Nanobody substitutions against an HPr family phosphocarrier protein

The starting design is a 125-residue nanobody (VHH) that sits with its CDR2 and CDR3 loops against the target, an HPr family phosphocarrier protein from Eubacteriales. Every structure and outcome here is a computed prediction, not a laboratory measurement.

Target sequence: MIEIQVKINSTEEALRIVKEADKLDNDVDFMNGRVMVDAKSVIGVLSSDFSKPCKIVLLAERSDPGVETFIQTIQDNILKMEDTKR

Starting design: DVQLVESGGGLVQPGGSLRLSCAASGRNFRDLPFGWFRQAPGKAREFVVAINRGGVTADAVSLEGRFTISRDNAKNTVYLQINSLRPEDTAVYYCASLGDSPSFDLEDPESYGYWGQGTLVTVSS

Co-folded model of the target and the binder:
């Protein structure tokens, strides 16, 4: 499980995260405080409050297909990352 | 390896401003997050402000926005602008760059693998 704290500064950045998450076979959750939505859901993510940092919960191992690419694509938005084995 | 050299420290009066510089070399500067930390005499090293590779910043809330980080990718240089200086800002200021660990927190000094030697800022009337 990989937990990523991101700061999203525009709708364009949010849509990029959704698009890149949708390429993964893994489950990807998007958290805004106590609210959790599917990170692959455009409506869910865009309905979130971006004024504060948000969290992406990626139910994957770093070695899973596409995961490293996903992290690299969003790297410019990352403030904290925690790689926890389940 | 990353090499970091701070400069711009000195003696300033309360209410003044100071700009510190951190020259970075060794790795592709554009790919590196950077942080500024400080250590006052007899105290633990504390987080001041950080900037990720995309220019997104995080700062210590207790410092009330008086500290601003910026980066100049063309000059391989990171800056710390310090405004409204107070005597309690007296410390050695360190520039740091993120280590190679897959887990990191830009506010956590243990996430940083490369450190400068520090530059002293003294604030006195």

Numbering is sequential along each chain and follows no antibody scheme. In CDR2, Asn52 hydrogen-bonds to the target backbone at Asp76 and Ile78, and Val56 rests on target Lys7. Arg53 lies against the target's helical Gln75 and Asp76, with a hydrogen bond to the first and a salt bridge to the second.

CDR3 runs along a target strand. Binder Phe104 and Leu106 pair backbone to backbone with target Met81 and Leu79, respectively. Phe104 also nestles against target Ile78, Lys80 and Met81, and Leu106 against Leu79. Binder Ser103 hydrogen-bonds to the backbone of target Asp83, and Asp105 forms a salt bridge with target Lys80. Each variant is made from, and compared with, the best design so far, called the parent.

1. Does S103I/F104I raise, lower or preserve binding? It lowers predicted binding. The variant cannot be placed reliably on the target, so its contacts are unknown. Isoleucine lacks both the hydroxyl that Ser103 offers target Asp83 and the flat ring that Phe104 lays against target Ile78, Lys80 and Met81. Either loss could be responsible.

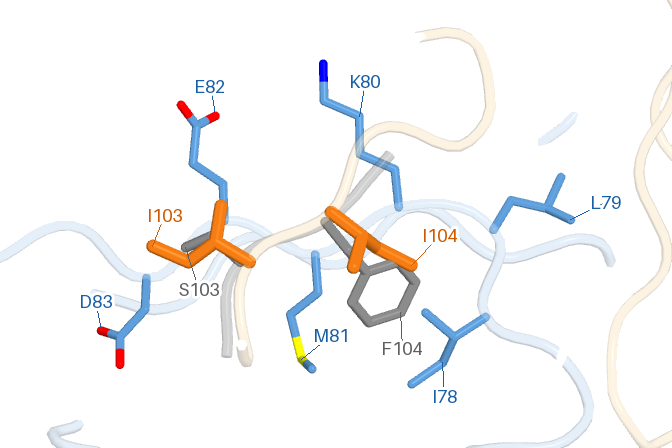
S103I/F104I is laid onto the parent's pose beside target Ile78 through Asp83, with old side chains in gray, new ones in orange and target residues in blue. The close-ups each come from a single predicted structure, whose polar contacts are dashed; the text follows the consensus of the predictions, so the two can differ.

2. Would R53L/F104I be worth keeping? No, modelled binding declines, and no dependable arrangement emerges. Leucine cannot reproduce the polar bonds from binder Arg53 to target Gln75 and Asp76, and the ring at 104 is again missing. F104I is common to both variants so far, which makes it a suspect without isolating it.

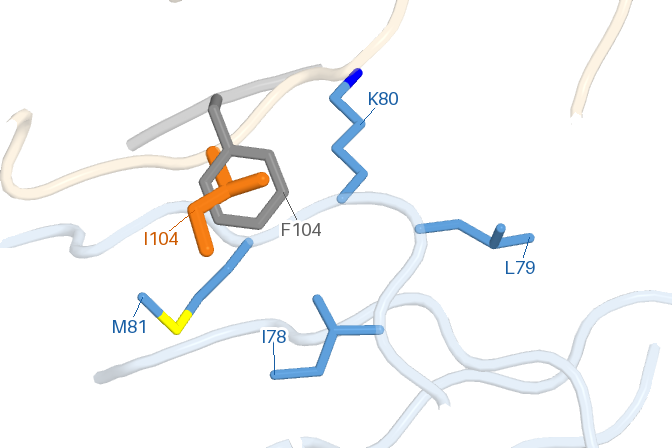
F104I is shown with target Ile78, Leu79, Lys80 and Met81.

3. What is the expected outcome of P102I/L106Y? Binding is likely impaired relative to the parent. Binder Pro102 only grazes target Arg62 and Met81, whereas Leu106 both pairs with and leans on target Leu79. A bulkier tyrosine may disturb that pairing, but the variant's placement is uncertain, and the loss of proline cannot be judged separately.

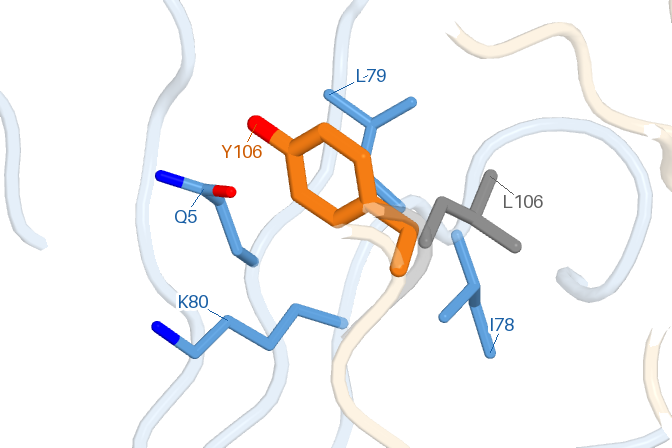
L106Y is shown with target Gln5, Ile78, Leu79 and Lys80.

4. Should F104M/L106V count as a gain-of-binding variant? No, it is predicted to lose binding. Both binder residues that pair with the target strand change, and the resulting complex is poorly defined. Flexible methionine and shorter valine are still hydrophobic, which suggests that the surface from target Ile78 to Met81 is selective about shape at one or both positions.

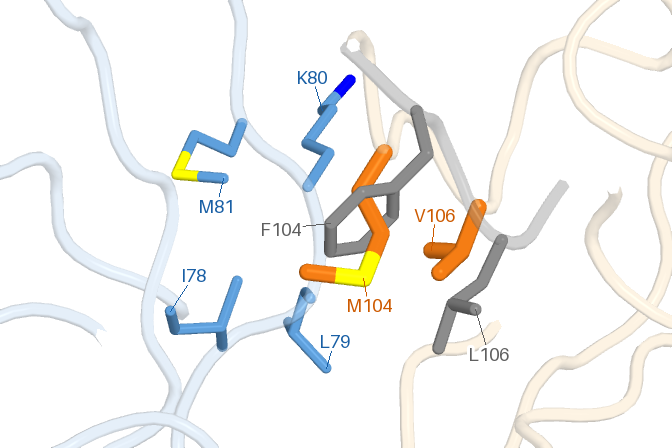
F104M/L106V is shown beside target Ile78 through Met81.

5. Does D105Q weaken the interaction? Yes, the computed interaction is weaker. Binder Asp105 lies against target Lys80 and pairs with its positive charge. Glutamine is longer and neutral, so it can offer hydrogen bonds but no salt bridge. Although the new contacts cannot be read reliably, this lone substitution suggests that the charge pair matters.

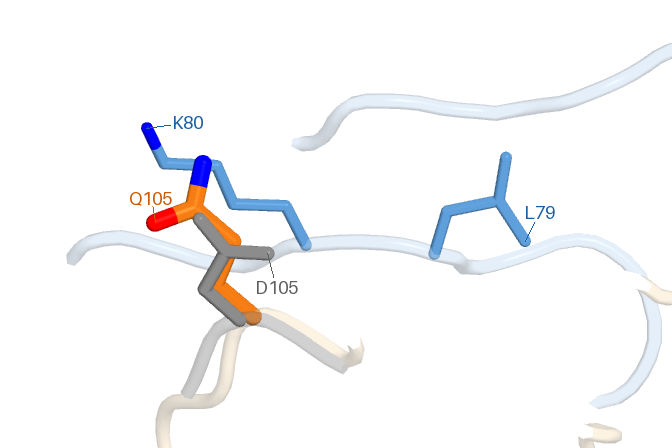
D105Q is laid onto the parent's pose beside target Leu79 and Lys80.

6. Does P102E raise, lower or preserve binding? It roughly preserves predicted binding, and the starting design remains the parent. Where proline only brushes target Arg62 and Met81, glutamate settles against Arg62. It also brings its negative charge near target Asp83, so repulsion may cancel what the closer contact adds.

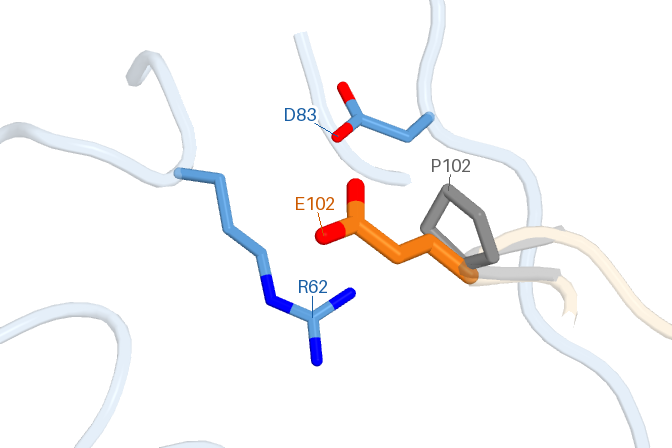
P102E is shown with target Arg62 and Asp83.

7. If N52Q were adopted, would it be worth keeping? Yes, predicted binding improves greatly, and this variant becomes the parent. Binder Asn52 hydrogen-bonds to the target backbone at Asp76 and Ile78. Gln52 keeps the bond to Ile78 and lies against Asp76 instead. Its extra methylene may let the same amide group sit more comfortably, though so modest a change in contacts does not fully explain the size of the gain.

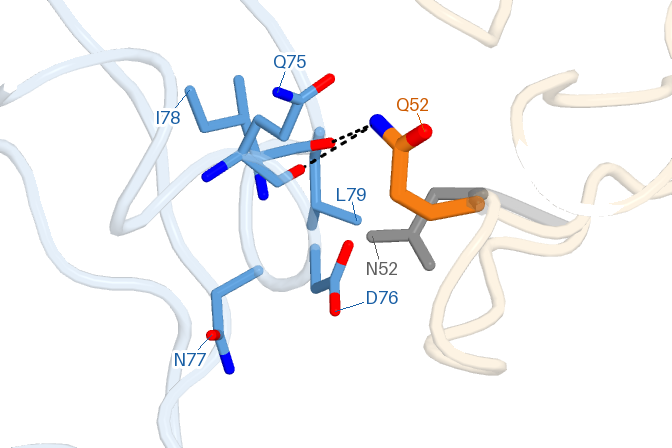
N52Q is shown beside target Gln75 through Leu79.

8. How is T57H/F104L expected to compare with the new parent? Binding is likely much impaired, with no trustworthy fit to inspect. Binder Thr57 has only glancing contact with target Lys7 and Leu79, while Phe104 is closely engaged with the strand. Leucine may cover that surface less well than a ring, although crowding by the larger histidine could also contribute.

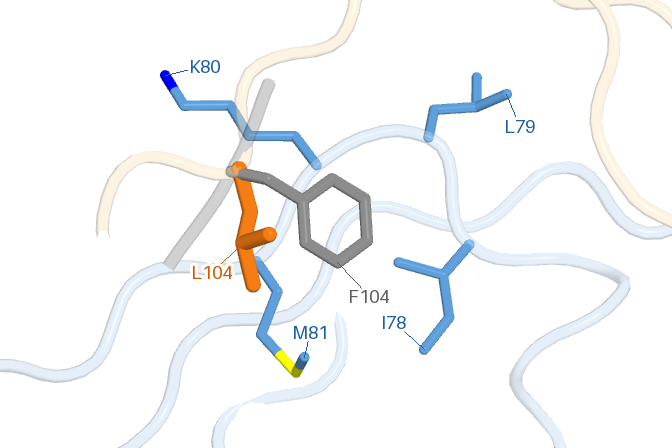
F104L is laid onto the parent's pose beside target Ile78 through Met81.

9. Is S103P a gain-of-binding variant? No, modelled binding falls sharply, and the binder's position becomes uncertain. Ser103 hydrogen-bonds to the backbone of target Asp83, and proline has neither a hydroxyl nor a backbone NH to donate. Its ring also restricts the chain right beside binder Phe104, so it may both remove the bond and distort the strand pairing.

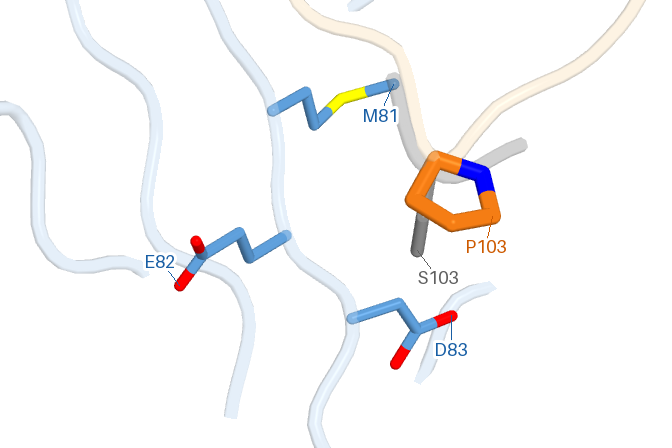
S103P is shown with target Met81, Glu82 and Asp83.

10. Does P102S weaken the interaction? No, the predicted interaction is essentially unaffected, and the parent stays. In this parent, Pro102 hydrogen-bonds through its backbone to target Arg62, and serine does the same. That bond needs no particular side chain, and the loop appears able to manage without proline's rigidity here.

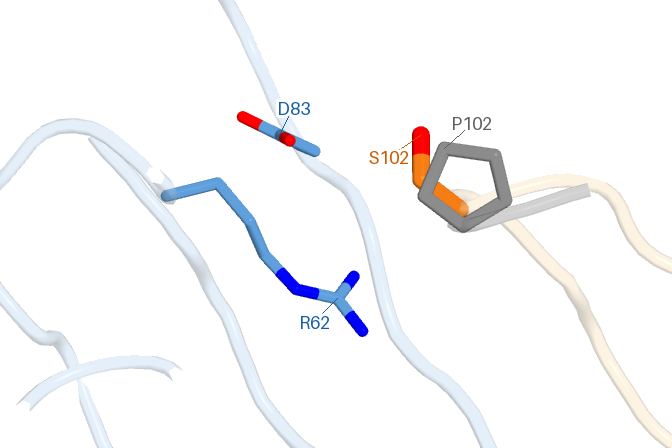
P102S is shown with target Arg62 and Asp83.

11. Does R53Y/S103H raise, lower or preserve binding? It lowers predicted binding greatly. Tyrosine cannot form the salt bridge that binder Arg53 makes with target Asp76, and histidine puts a ring where Ser103 bonds to the backbone of target Asp83. With both loops altered and no reliable structure, neither substitution can be singled out.

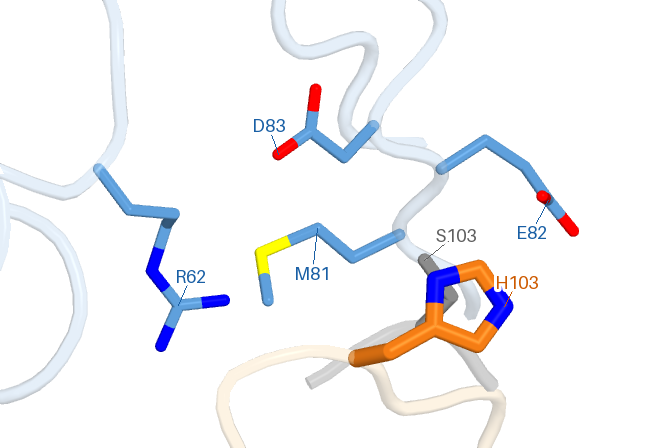
S103H is shown with target Arg62, Met81, Glu82 and Asp83.

12. Would G54N/F104Y be worth adopting? No, computed binding declines steeply, and the new contacts are unresolved. Tyrosine keeps the ring of Phe104 but adds a hydroxyl, which may fit poorly near target Ile78 and Met81. Binder Gly54 only skims target Asp76, yet a side chain there could crowd or reshape CDR2. Either explanation is possible.

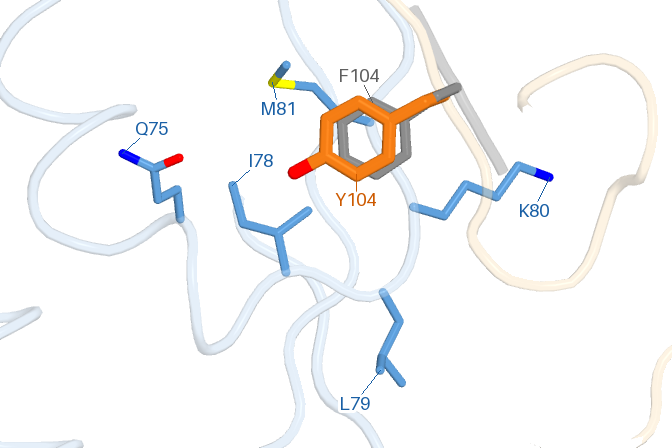
F104Y is shown with target Gln75 and Ile78 through Met81.

13. What outcome is expected from R53I/G54S? Binding is likely far poorer than the parent's, and the binder finds no convincing placement. Isoleucine gives up the bonds from Arg53 to target Gln75 and Asp76, while serine removes glycine's backbone freedom next door. The cost could come from lost contacts, an altered loop shape or both.

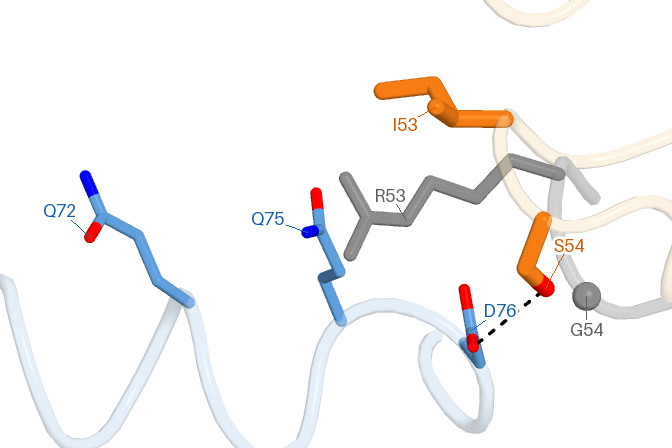
R53I/G54S is shown with target Gln72, Gln75 and Asp76.

14. Should P102F/S103E be considered a gain-of-binding variant? Yes, the predicted gain is large, and both substitutions join N52Q in the parent. In place of proline's backbone bond to target Arg62, Phe102 spreads across target Ile2, Arg62, Ile71, Met81 and Asp83. Glu103 retains a hydrogen bond to the backbone of target Asp83 and adds close contact with Glu82 and Asp83. Covering a partly hydrophobic patch with a ring is a plausible source of the gain, but glutamate's reach may help too, despite its acidic neighbours.

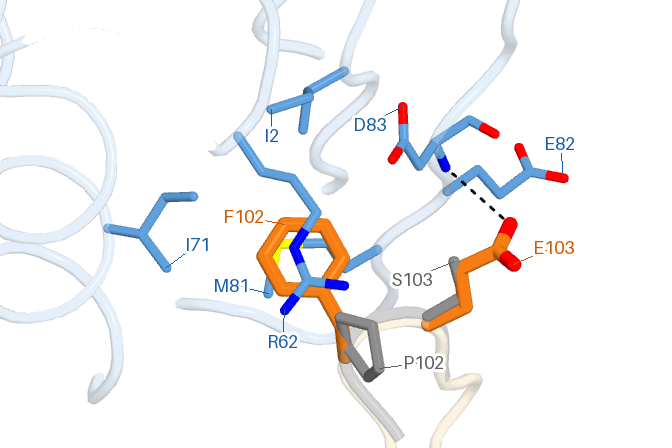
P102F/S103E is shown with target Ile2, Arg62, Ile71, Met81, Glu82 and Asp83.

15. Does R53T/A58L weaken the interaction? No, the modelled interaction tightens, and the pair is carried forward. Thr53 gives up arginine's hydrogen bond and salt bridge and scarcely reaches target Gln75 and Asp76. Leu58, however, rests against target Leu79, which alanine hardly meets, and the backbones of binder Gly54, Gly55 and Val56 gain hydrogen bonds to target Asp76. A smaller residue at 53 may let the loop close around that aspartate, though its contribution cannot be separated from leucine's.

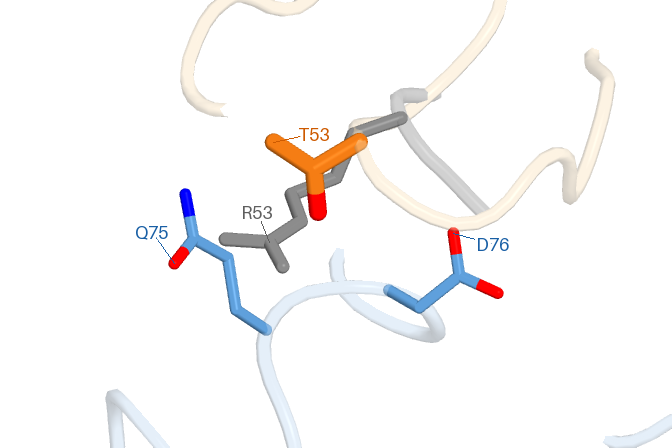
R53T is shown with target Gln75 and Asp76.

16. Does F104R raise, lower or preserve binding? It lowers predicted binding severely. Arginine keeps the backbone pairing and side-chain contact with target Met81 but loses phenylalanine's contact with Ile78 and Lys80. Binder Glu103 also stops leaning on target Asp83. This lone substitution suggests that strand pairing is not enough without the ring's packing, and a positive charge near target Lys80 may add to the cost.

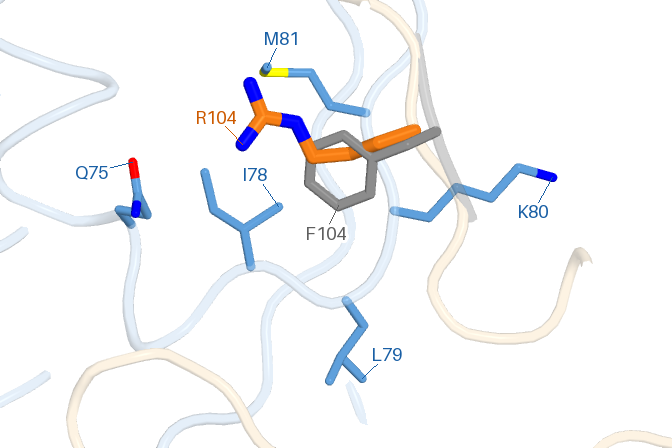
F104R is shown with target Gln75 and Ile78 through Met81.

17. Would T53V/F104L be worth keeping? No, predicted binding drops far below the parent's, with no dependable view of the complex. Valine resembles Thr53 in size, and that residue makes little contact with target Gln75 and Asp76. Removing the ring from target Ile78, Lys80 and Met81 therefore seems the likelier cause, though threonine's hydroxyl could matter to the loop.

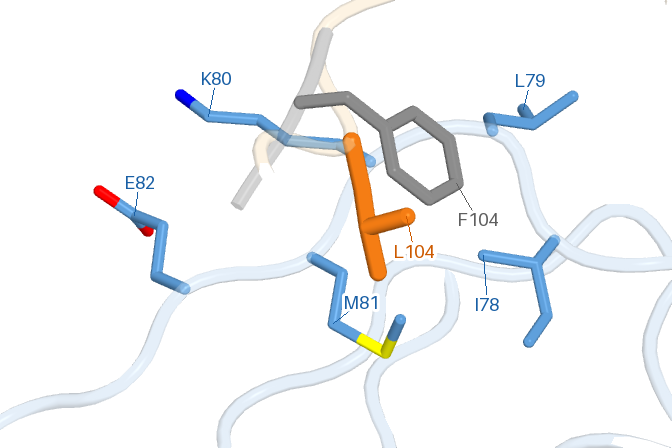
F104L is laid onto the parent's pose beside target Ile78 through Glu82.

The best design overall is variant 15, which carries N52Q/R53T/A58L/P102F/S103E. Its interface is modelled with confidence, and it is predicted to bind far better than the starting design.

Final design: DVQLVESGGGLVQPGGSLRLSCAASGRNFRDLPFGWFRQAPGKAREFVVAIQTGGVTLDAVSLEGRFTISRDNAKNTVYLQINSLRPEDTAVYYCASLGDSFEFDLEDPESYGYWGQGTLVTVSS

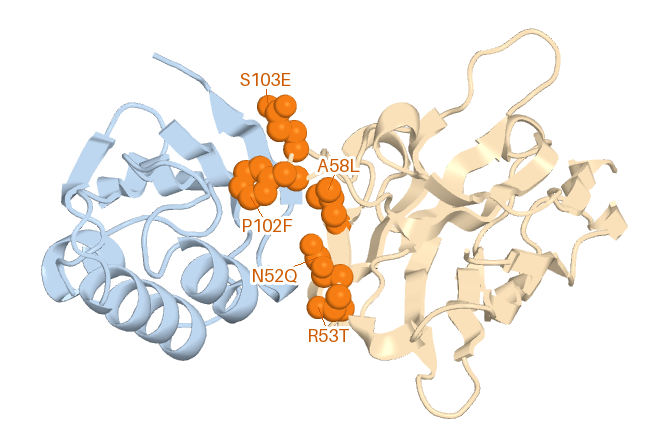
The whole final complex is shown with the target in pale blue, the binder in pale orange and the side chains that differ from the start as orange spheres.

What does this target want from a binder? The predictions favor a CDR3 that pairs with the target strand at Leu79 and Met81, with phenylalanine at binder position 104, a negatively charged aspartate at 105 facing target Lys80, and leucine at 106. Every variant that replaces Phe104 or Leu106 fares worse, though only F104R isolates either position. Position 102 tolerates glutamate or serine, but the favored combination is an aromatic Phe102 reaching target Ile2, Ile71 and Met81, with Glu103 keeping the bond to the backbone of target Asp83.

In CDR2, the predictions favor glutamine at 52, which in the final design hydrogen-bonds to the target backbone at Gln75 and Ile78. They also favor a small Thr53 together with a hydrophobic Leu58 on target Leu79. In that setting the backbone of binder residues 54 to 56 engages target Asp76, making the original salt bridge dispensable, while Val56 and Thr57 meet target Lys7.

The predictions argue against proline at binder position 103, removing the charge at 105, and aliphatic or positively charged replacements at 104. More tentatively, because these changes come only in pairs, they also discourage tyrosine at 104, adding a side chain at Gly54, and placing leucine, isoleucine or tyrosine at 53.